# Reading a minibinder's interface with a Cas6 domain protein

The starting design is an 88-residue minibinder with three helices. It lays its third helix across the target, a CRISPR-associated protein Cas6 C-terminal domain-containing protein from Actinomycetes.

Target sequence: MPTRWQLLLRPADPTRTTQVPPAQLHGLACALLEGTTADHYSQTKPFSITPLVEVPQHPGHATLVLGWLDDRTTPPLDTLRGERVRLGSQFFTIEDIRTASAPYPALQALPATHTATLTFLSVTHFTRSGRWIPLPDPELLYANLARRWNTFAPHPLPDPLITDLLATVRLTAHELRSAPADLGPTTRTGFTGHATFTLPHTTPPDTASAFTSLSAYAEVAGTGAQTAHGLGWTTTTLHPQDTRPTSRNPQPPLPTVSSPLPPTDKPPPRNRTAQGKPGSEPFPSSV

Starting binder sequence: DGDLDFEKILEDAAEIAIKAVENNKSFSDFLRELEKYFDKVYKEDEKKHPGNRSFDIIFHFTKRFITWEVYKLYLFLKAEKDAEDKKQ

Co-folded model of the target and the binder:
């Protein structure tokens, strides 16, 4: 079932940098999770990983999050507390693990929303016909989420519902900045920041429910390409509406989620773990 | 250590969910109160780490972890209360 683990990592050498390349993040995710995958040959990975984030008071201490999507299995990561792990030439001890999970039915039970703000905490990009798209195109974004949902959920979203969602979702506000996605010998442009997606008030309730579920799902799946390599780290704010036309049995109003992360226009703290060196080849944007 | 107290924030957020169900608050009203609580926590603790991107990221993520747990708590308690009310 959809699960997130926050690892608190204590360094063997606290004087070393917490910035690591995407390939090392991917190697760690594979080492911890791929032994429990039902299909080792799938190009759609059942997991996501974030960059390392420094812990402000503890030099060299870092945290990251692993996401798991496959409903068929759940990795027993809680058993790894106290274990030693490697990121390149660096060793860490897993000092603590925090777990948050939401079954696919629970994501579908969220009150329907017409507005969601997605925050892209690590560099994000999409691909269309082999071209890099450095903007959160609403069709590419929600198609990417729907494809991963349909791969790993017990019940896929119906194709007509996805078609209606992709035809109606709009990007209505954003505060984005370009960021380099260095995936090895090729450096490409992505983005960080936040974007707001909106449905018209006339949107059918089932389409609004799918929008809500997929928007929340982005927090475990990430968005865009290479979410298994530390790219596309995403969090979601769902915006409740105080009044809306009720054309069906009402659901509870949409959940209110946190404000987006503050913009990076403040003098940047020492946040060297948010961006790693990217690999040499783009990965499929749709999962 | 002067950073986010995850267990206290979880306990406070859970109490918001419990009180919302006890007082027959809508899910929207519960989430508005939860957002106000997280805004208060952020403003108080951000003063200790002004402009620190790592703190902002860790706060935002902590909020999302706790929000998932208290969503489930609210929905569970609401279902139990509705079942109890049907017996009357």
């Amino acid at each position: 079932m959809p699960t997130r683990w926050q690892l608190l990592l204590r360094p063997a050498d606290p004087t070393r940098t917490t910035q690591v390349p995407p390939a090392q993040l991917h190697g760690l995710a594979c080492a911890l999770l791929e032994g429990t995958t039902a299909d080792h040959y799938s190009q759609t990975k059942p997991f996501s990983i974030t960059p390392l984030v420094e812990v402000p008071q503890h030099p060299g201490h870092a945290t990251l999050v692993l996401g798991w999507l496959d409903d068929r299995t759940t990795p027993p990561l809680d058993t790894l507390r106290g274990e030693r792990v490697r990121l390149g030439s660096q060793f860490f001890t897993i000092e603590d693990i925090r777990t948050a999970s939401a079954p696919y039915p629970a994501l579908q039970a969220l009150p329907a929303t017409h507005t969601a703000t997605l925050t892209f905490l690590s560099v994000t990009h999409f691909t269309r016909s082999g071209r890099w798209i450095p903007l959160p195109d609403p069709e590419l974004l929600y198609a990417n989420l729907a494809r991963r949902w349909n791969t790993f959920a017990p019940h896929p979203l119906p194709d007509p519902l996805i078609t209606d969602l992709l035809a109606t979702v709009r990007l209505t506000a954003h505060e984005l900045r370009s960021a380099p996605a260095d995936l090895g010998p090729t450096t490409r442009t992505g983005f960080t920041g936040h974007a707001t997606f909106t449905l018209p008030h006339t949107t059918p309730p089932d389409t609004a429910s799918a929008f809500t579920s997929l928007s929340a799902y982005a927090e475990v799946a990430g968005t865009g390409a290479q979410t298994a390599h530390g790219l596309g780290w995403t969090t979601t704010t769902l915006h409740p509406q105080d009044t809306r036309p009720t054309s069906r049995n009402p659901q509870p109003p949409l959940p209110t989620v946190s404000s987006p992360l503050p913009p990076t226009d403040k003098p940047p703290p020492r946040n060297r773990t948010a961006q790693g060196k990217p690999g040499s080849e783009p990965f499929p944007s749709s999962v | 250590d002067g950073d986010l107290d995850f267990e206290k924030i979880l306990e406070d957020a859970a109490e918001i969910a419990i009180k919302a169900v006890e007082n027959n608050k809508s899910f929207s009203d519960f989430l508005r109160e939860l957002e106000k609580y997280f805004d208060k926590v952020y403003k108080e603790d951000e003063k200790k780490h002004p402009g620190n991107r790592s703190f902002d990221i860790i706060f935002h993520f902590t909020k999302r972890f706790i929000t998932w747990e208290v969503y489930k708590l609210y929905l569970f308690l609401k279902a139990e209360k509705d079942a109890e009310d049907k017996k009357q």

Along that helix, binder Ile57, Phe61 and Phe65 cover a surface that includes target Val53, Trp233, Gln6 and Val65, while binder Arg64 and Trp68 meet target Arg4 and Glu219. The first helix touches target Arg98, and the second reaches target Pro111 and Pro240. All structures here are predictions, and each outcome is computed from them rather than measured.

## The third helix and its surroundings

What does Asp3→Val/Ile57→Phe/Trp68→Ile do to the starting design? Predicted affinity decreases sharply, and the variant cannot be placed reliably on the target. Beforehand, binder Trp68 lies against target Arg4, Ala100, Ser101, Ala102 and Val220 and hydrogen-bonds to Glu219. Binder Ile57 meets target Val53 and Trp233, while binder Asp3 only grazes target Gln57.

Isoleucine offers neither tryptophan's broad ring nor its hydrogen-bond donor, a plausible cause, although the three mutations cannot be separated. The starting design remains the current lead.

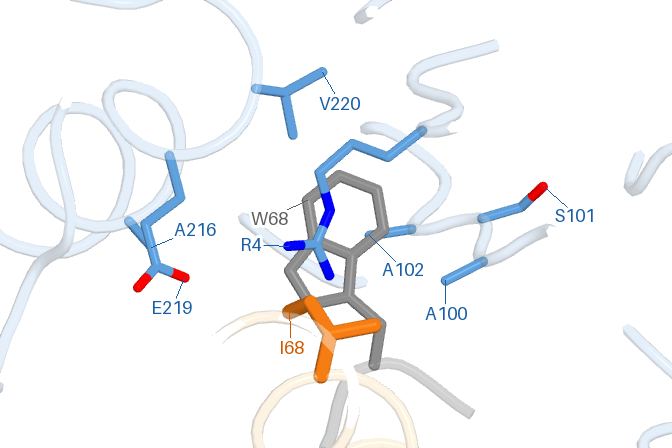
Trp68→Ile, with the old side chain in gray, the new one in orange, and target residues including Arg4, Glu219 and Val220 in blue. Throughout, dashed lines are the polar contacts of just the one model drawn; some don't hold up in repeat predictions, and the text doesn't count them.

How does Tyr42→Leu, in the second helix, fare? Its predicted effect is negative, so it is dropped. Tyrosine brushes target Pro262, whereas leucine has no lasting partner. The binder shifts, its Phe61 gaining target Val53 and its His60 losing both packing and a hydrogen bond with target Thr235. A peripheral residue may therefore influence how the third helix sits.

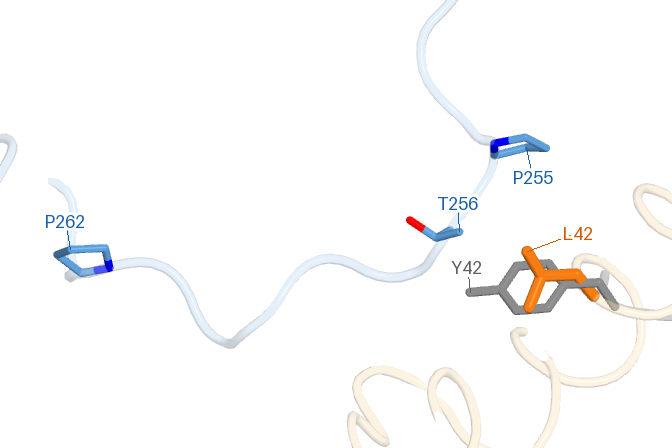
Tyr42→Leu, shown with target Pro255, Thr256 and Pro262.

## The amino terminus and the target's strands

What follows from Asp1→Phe? Predicted affinity increases greatly, and this variant becomes the current lead. Aspartate skims target Gln57 and His58, but in the new pose phenylalanine settles on target strand residues Gln6, Leu8 and Arg98. Binder Leu75 also gains contact with target Leu110.

An aromatic ring can cover leucine and the hydrocarbon parts of polar side chains. The gain could also come from removing aspartate or from the altered pose, so the new contacts do not prove that a ring is needed.

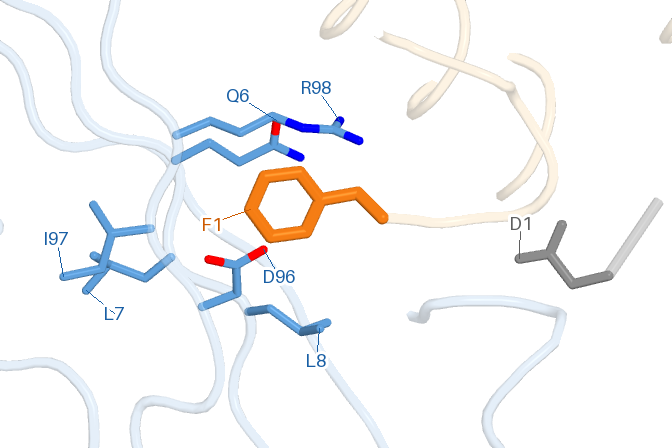
Asp1→Phe, with the old binder overlaid on the new pose, beside target residues including Gln6, Leu8 and Arg98.

## The middle of the third helix

How does the interface respond to Arg64→Ser? The predicted effect is positive, and the mutation is kept. Arginine forms a salt bridge with target Glu219 and a hydrogen bond to the backbone of target Thr236. Serine gives these up, retains the backbone hydrogen bond to target Arg4, and adds hydrogen bonds to Arg4 and Glu219.

As the pose adjusts, binder Lys63 bonds to target Thr237, and binder Ile57 and Trp68 reach target Leu121 and Leu107 respectively, though binder Ile58 leaves target Pro56. A small polar residue may let the helix seat more snugly.

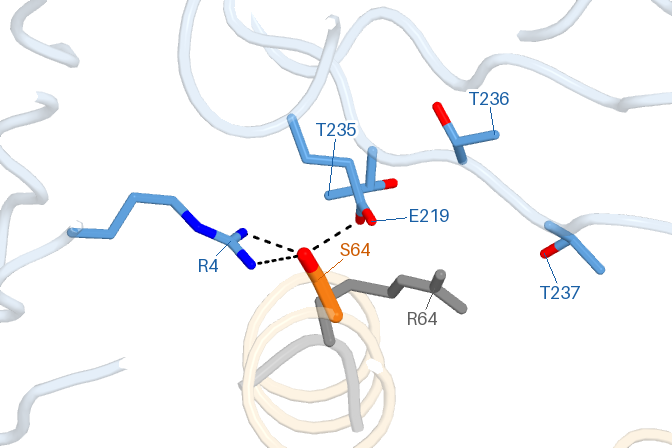
Arg64→Ser among target Arg4, Glu219, Thr235, Thr236 and Thr237.

What happens with Phe55→Ala/His60→Lys/Phe61→Ile? Predicted affinity increases, and all three mutations join the current lead. Binder position 55 largely withdraws from target Pro56. Binder Lys60 keeps histidine's contact with target Leu121 but not Thr119, and binder Ile61 retains target Gln6 and Trp233 while exchanging Thr63 for Val65.

Elsewhere, binder Phe1, Ile58 and Phe65 gain target Ile97, Thr63 and Trp5 respectively, while contacts from binder Ser64 to target Thr235 and binder Lys72 to target Ala102 disappear. Less aromatic bulk may improve the fit, but no single mutation can take the credit.

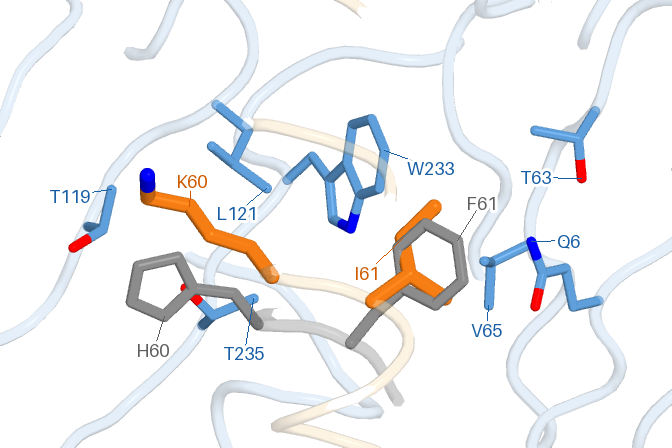
Phe61→Ile/His60→Lys, with target residues including Gln6, Val65, Leu121 and Trp233.

## The outer contacts and the patch around target Trp233

Does Phe1→Met/Asn24→Asp/Arg32→Lys change the picture? Predicted affinity stays about the same, and the current lead stands. Methionine, also hydrophobic, covers target Gln6, Leu8, Asp96, Ile97 and Arg98 as phenylalanine does, missing only Leu7. Binder position 24 has no stable contact in either form, and binder Lys32 rests on target Pro240 as arginine does.

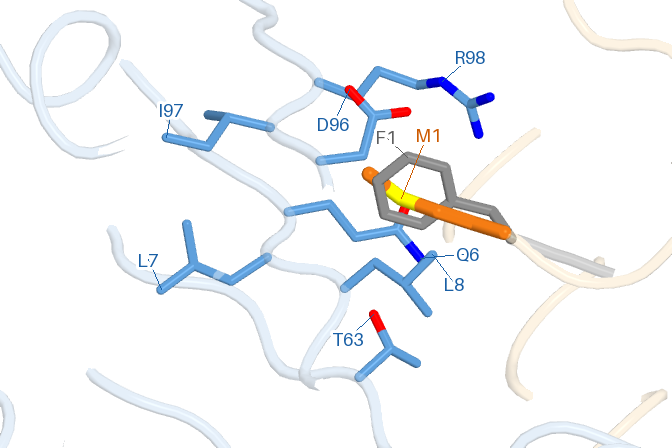
Phe1→Met beside target residues including Gln6, Leu7, Leu8 and Ile97.

What comes of Ile61→Trp? The predicted effect is neutral, and isoleucine stays. Tryptophan keeps target Gln6, Val65 and Trp233 and adds Thr50, Val53, Thr63 and Leu64, but binder Ile57 loses target Trp233. That trade may cancel any benefit: touching more residues need not improve a design.

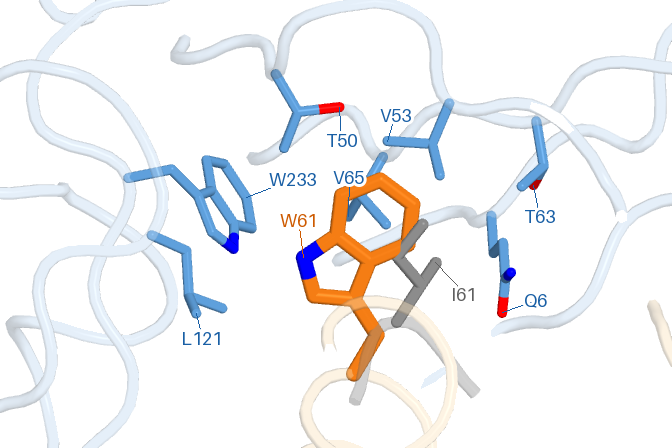
Ile61→Trp among target residues including Gln6, Val53, Val65 and Trp233.

And Phe6→Ile, in the first helix? Predicted affinity is essentially unchanged, so the mutation is not adopted. Both side chains lie against target Arg98, suggesting that a branched hydrocarbon serves this contact about as well as a ring.

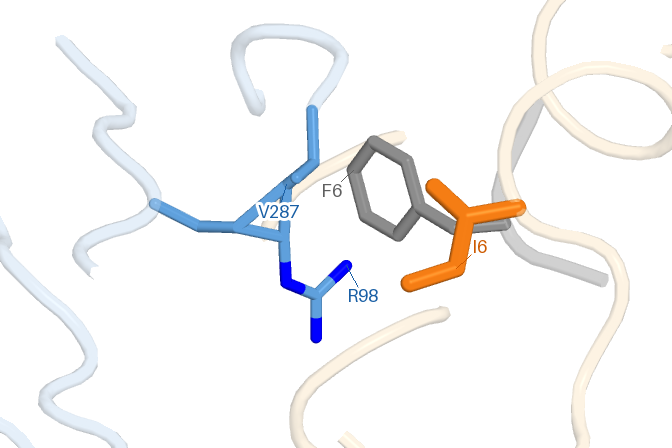
Phe6→Ile, shown with target Arg98 and Val287.

How does Phe1→Met/Phe6→Tyr/Gln88→Lys compare? Its predicted affinity roughly matches that of the current lead, which is retained. Binder Met1 again covers the strand patch apart from target Leu7, and binder Tyr6 keeps target Arg98 without gaining a hydrogen bond to the target. At the binder's far end, neither Gln88 nor Lys88 makes a persistent contact.

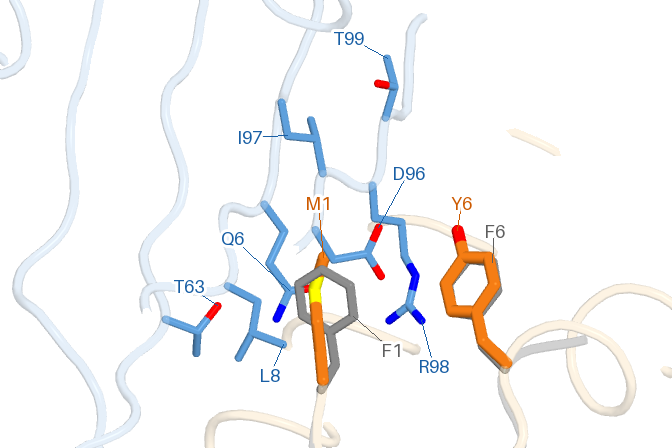
Phe1→Met/Phe6→Tyr, with target residues including Gln6, Leu8 and Arg98.

What about Gly2→Ser/Phe6→Tyr/Asp85→Glu? There is no appreciable predicted effect, and nothing is carried forward. Binder position 2 trades a glancing contact with target Val55 for one with Gln57. Tyrosine preserves the packing on target Arg98, and binder position 85 stays off the interface.

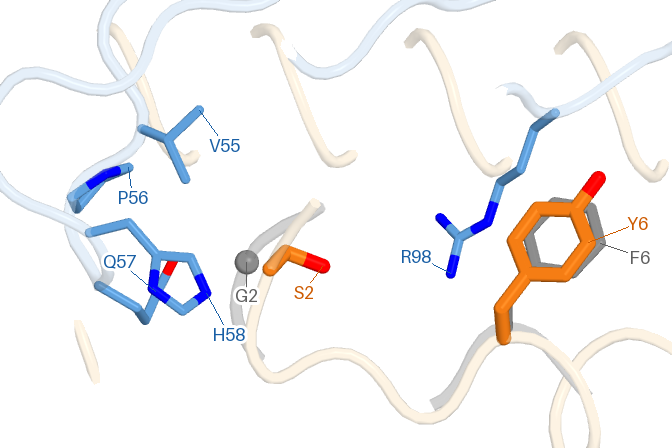
Phe6→Tyr/Gly2→Ser, with target residues including Val55, Gln57 and Arg98.

## The start of the third helix and the interface rim

Where does Phe1→Met/Arg32→Lys/Ser54→Pro leave the design? Predicted affinity holds steady, and the current lead is kept. Methionine and lysine largely preserve their predecessors' contacts. Binder Ser54 touches target Glu54 and Pro56; proline keeps only Glu54, while binder Ile58 picks up Pro56. Proline is often tolerated at the beginning of a helix, which may apply here.

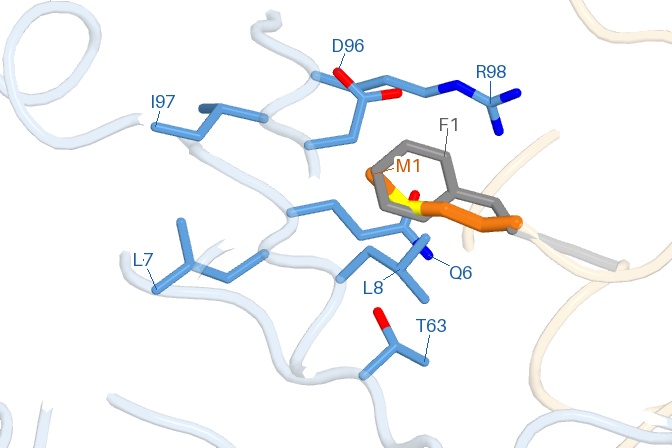
Phe1→Met, with target residues including Leu8, Asp96 and Arg98.

What is the effect of Phe1→Met/Arg32→Lys/Arg53→Pro? Predicted affinity scarcely moves, so the variant is set aside. Binder positions 1 and 32 keep their partners. Binder Arg53 sits near the like-charged target Arg177, whereas proline makes no regular contact. Removing that possible repulsion brings no evident benefit in this combination.

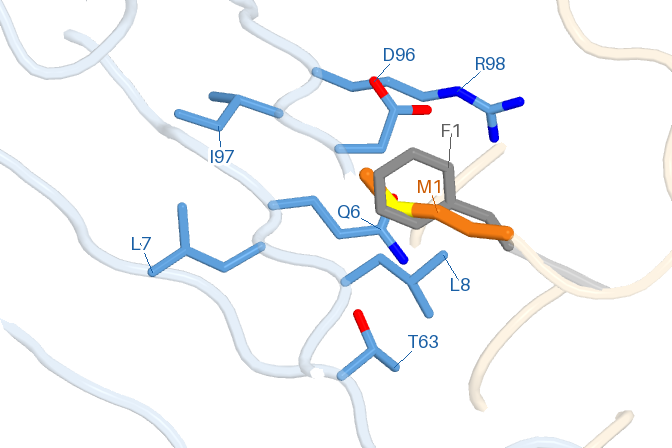
Phe1→Met near target residues including Gln6, Leu7 and Ile97.

What does Phe1→Arg do on its own? The predicted effect is about neutral, and phenylalanine stays. Arginine abandons the whole strand patch and merely brushes target Gln57, so the contacts do not explain the result. Perhaps the earlier gain owes more to losing aspartate than to adding a ring, or the remodelled third helix makes this patch dispensable.

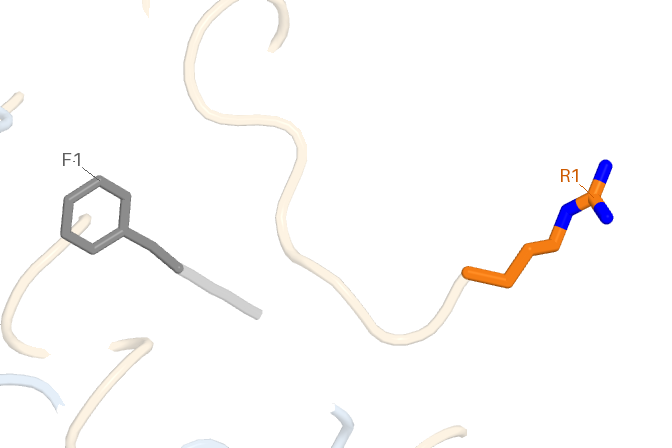
Phe1→Arg, with the old binder overlaid on the new pose and no target residue near enough to draw.

How does Phe1→Met/Asn52→Ser/Ile58→Gln turn out? Predicted affinity remains similar, leaving the current lead in place. Binder Ile58 lies against target Val53, Val55 and Thr63. Glutamine keeps Val53 and hydrogen-bonds to target Gln6, Thr63 and the Glu54 backbone. Methionine exchanges target Leu7 for Thr63, and binder position 52 loses a faint contact with target Pro56. The new hydrogen bonds may only repay the cost of taking a polar group out of water.

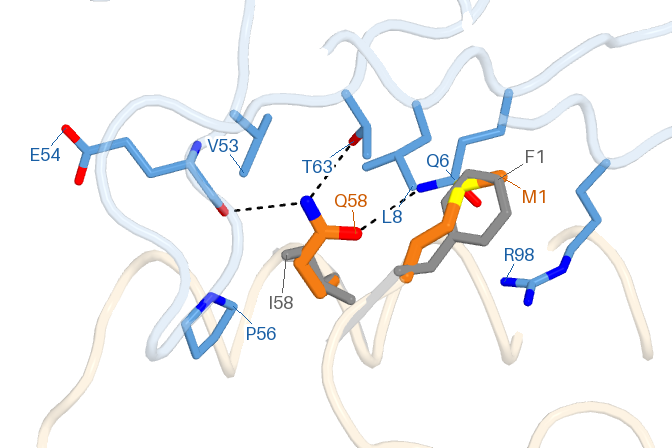
Phe1→Met/Ile58→Gln, with target residues including Gln6, Val53, Glu54 and Thr63.

Does Arg32→Tyr make a difference? Predicted affinity is much the same, and arginine is retained. Tyrosine rests on target Pro240, as arginine and lysine do, suggesting that this contact depends little on charge.

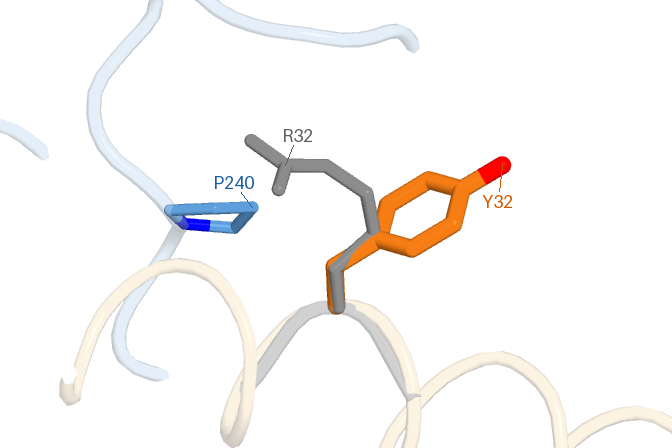
Arg32→Tyr beside target Pro240, with the old binder overlaid on the new pose.

## The whole interface

The best design in the series combines Asp1→Phe, Arg64→Ser and Phe55→Ala/His60→Lys/Phe61→Ile. Its predicted affinity is far above that of the start, and its interface is modelled with confidence.

Final binder sequence: FGDLDFEKILEDAAEIAIKAVENNKSFSDFLRELEKYFDKVYKEDEKKHPGNRSADIIFKITKSFITWEVYKLYLFLKAEKDAEDKKQ

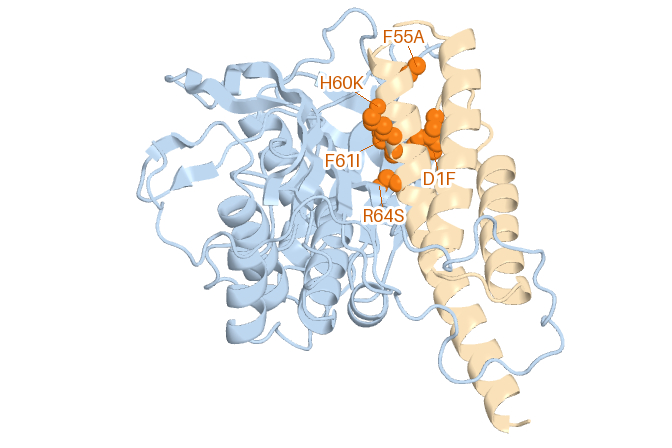
The final complex, with the target in pale blue, the binder in pale orange, and side chains that differ from the start as orange spheres.

The predictions favor a third helix with a largely hydrophobic face: binder Ile57, Ile58 and Ile61 over the patch around target Val53 and Trp233, and aromatic Phe65 and Trp68 around target Arg4. At binder position 64, small, hydrogen-bonding serine is preferred to arginine. Ala55, Lys60 and Ile61 are favored as a group.

At binder position 1, phenylalanine is strongly favored over aspartate, though methionine and arginine do about as well in the final background. Positions 6 and 32 accept several side chains with some hydrocarbon surface, and extra bulk at 61 brings no predicted gain. The predictions argue against aspartate at 1, leucine in place of Tyr42, and the combination Asp3→Val/Ile57→Phe/Trp68→Ile.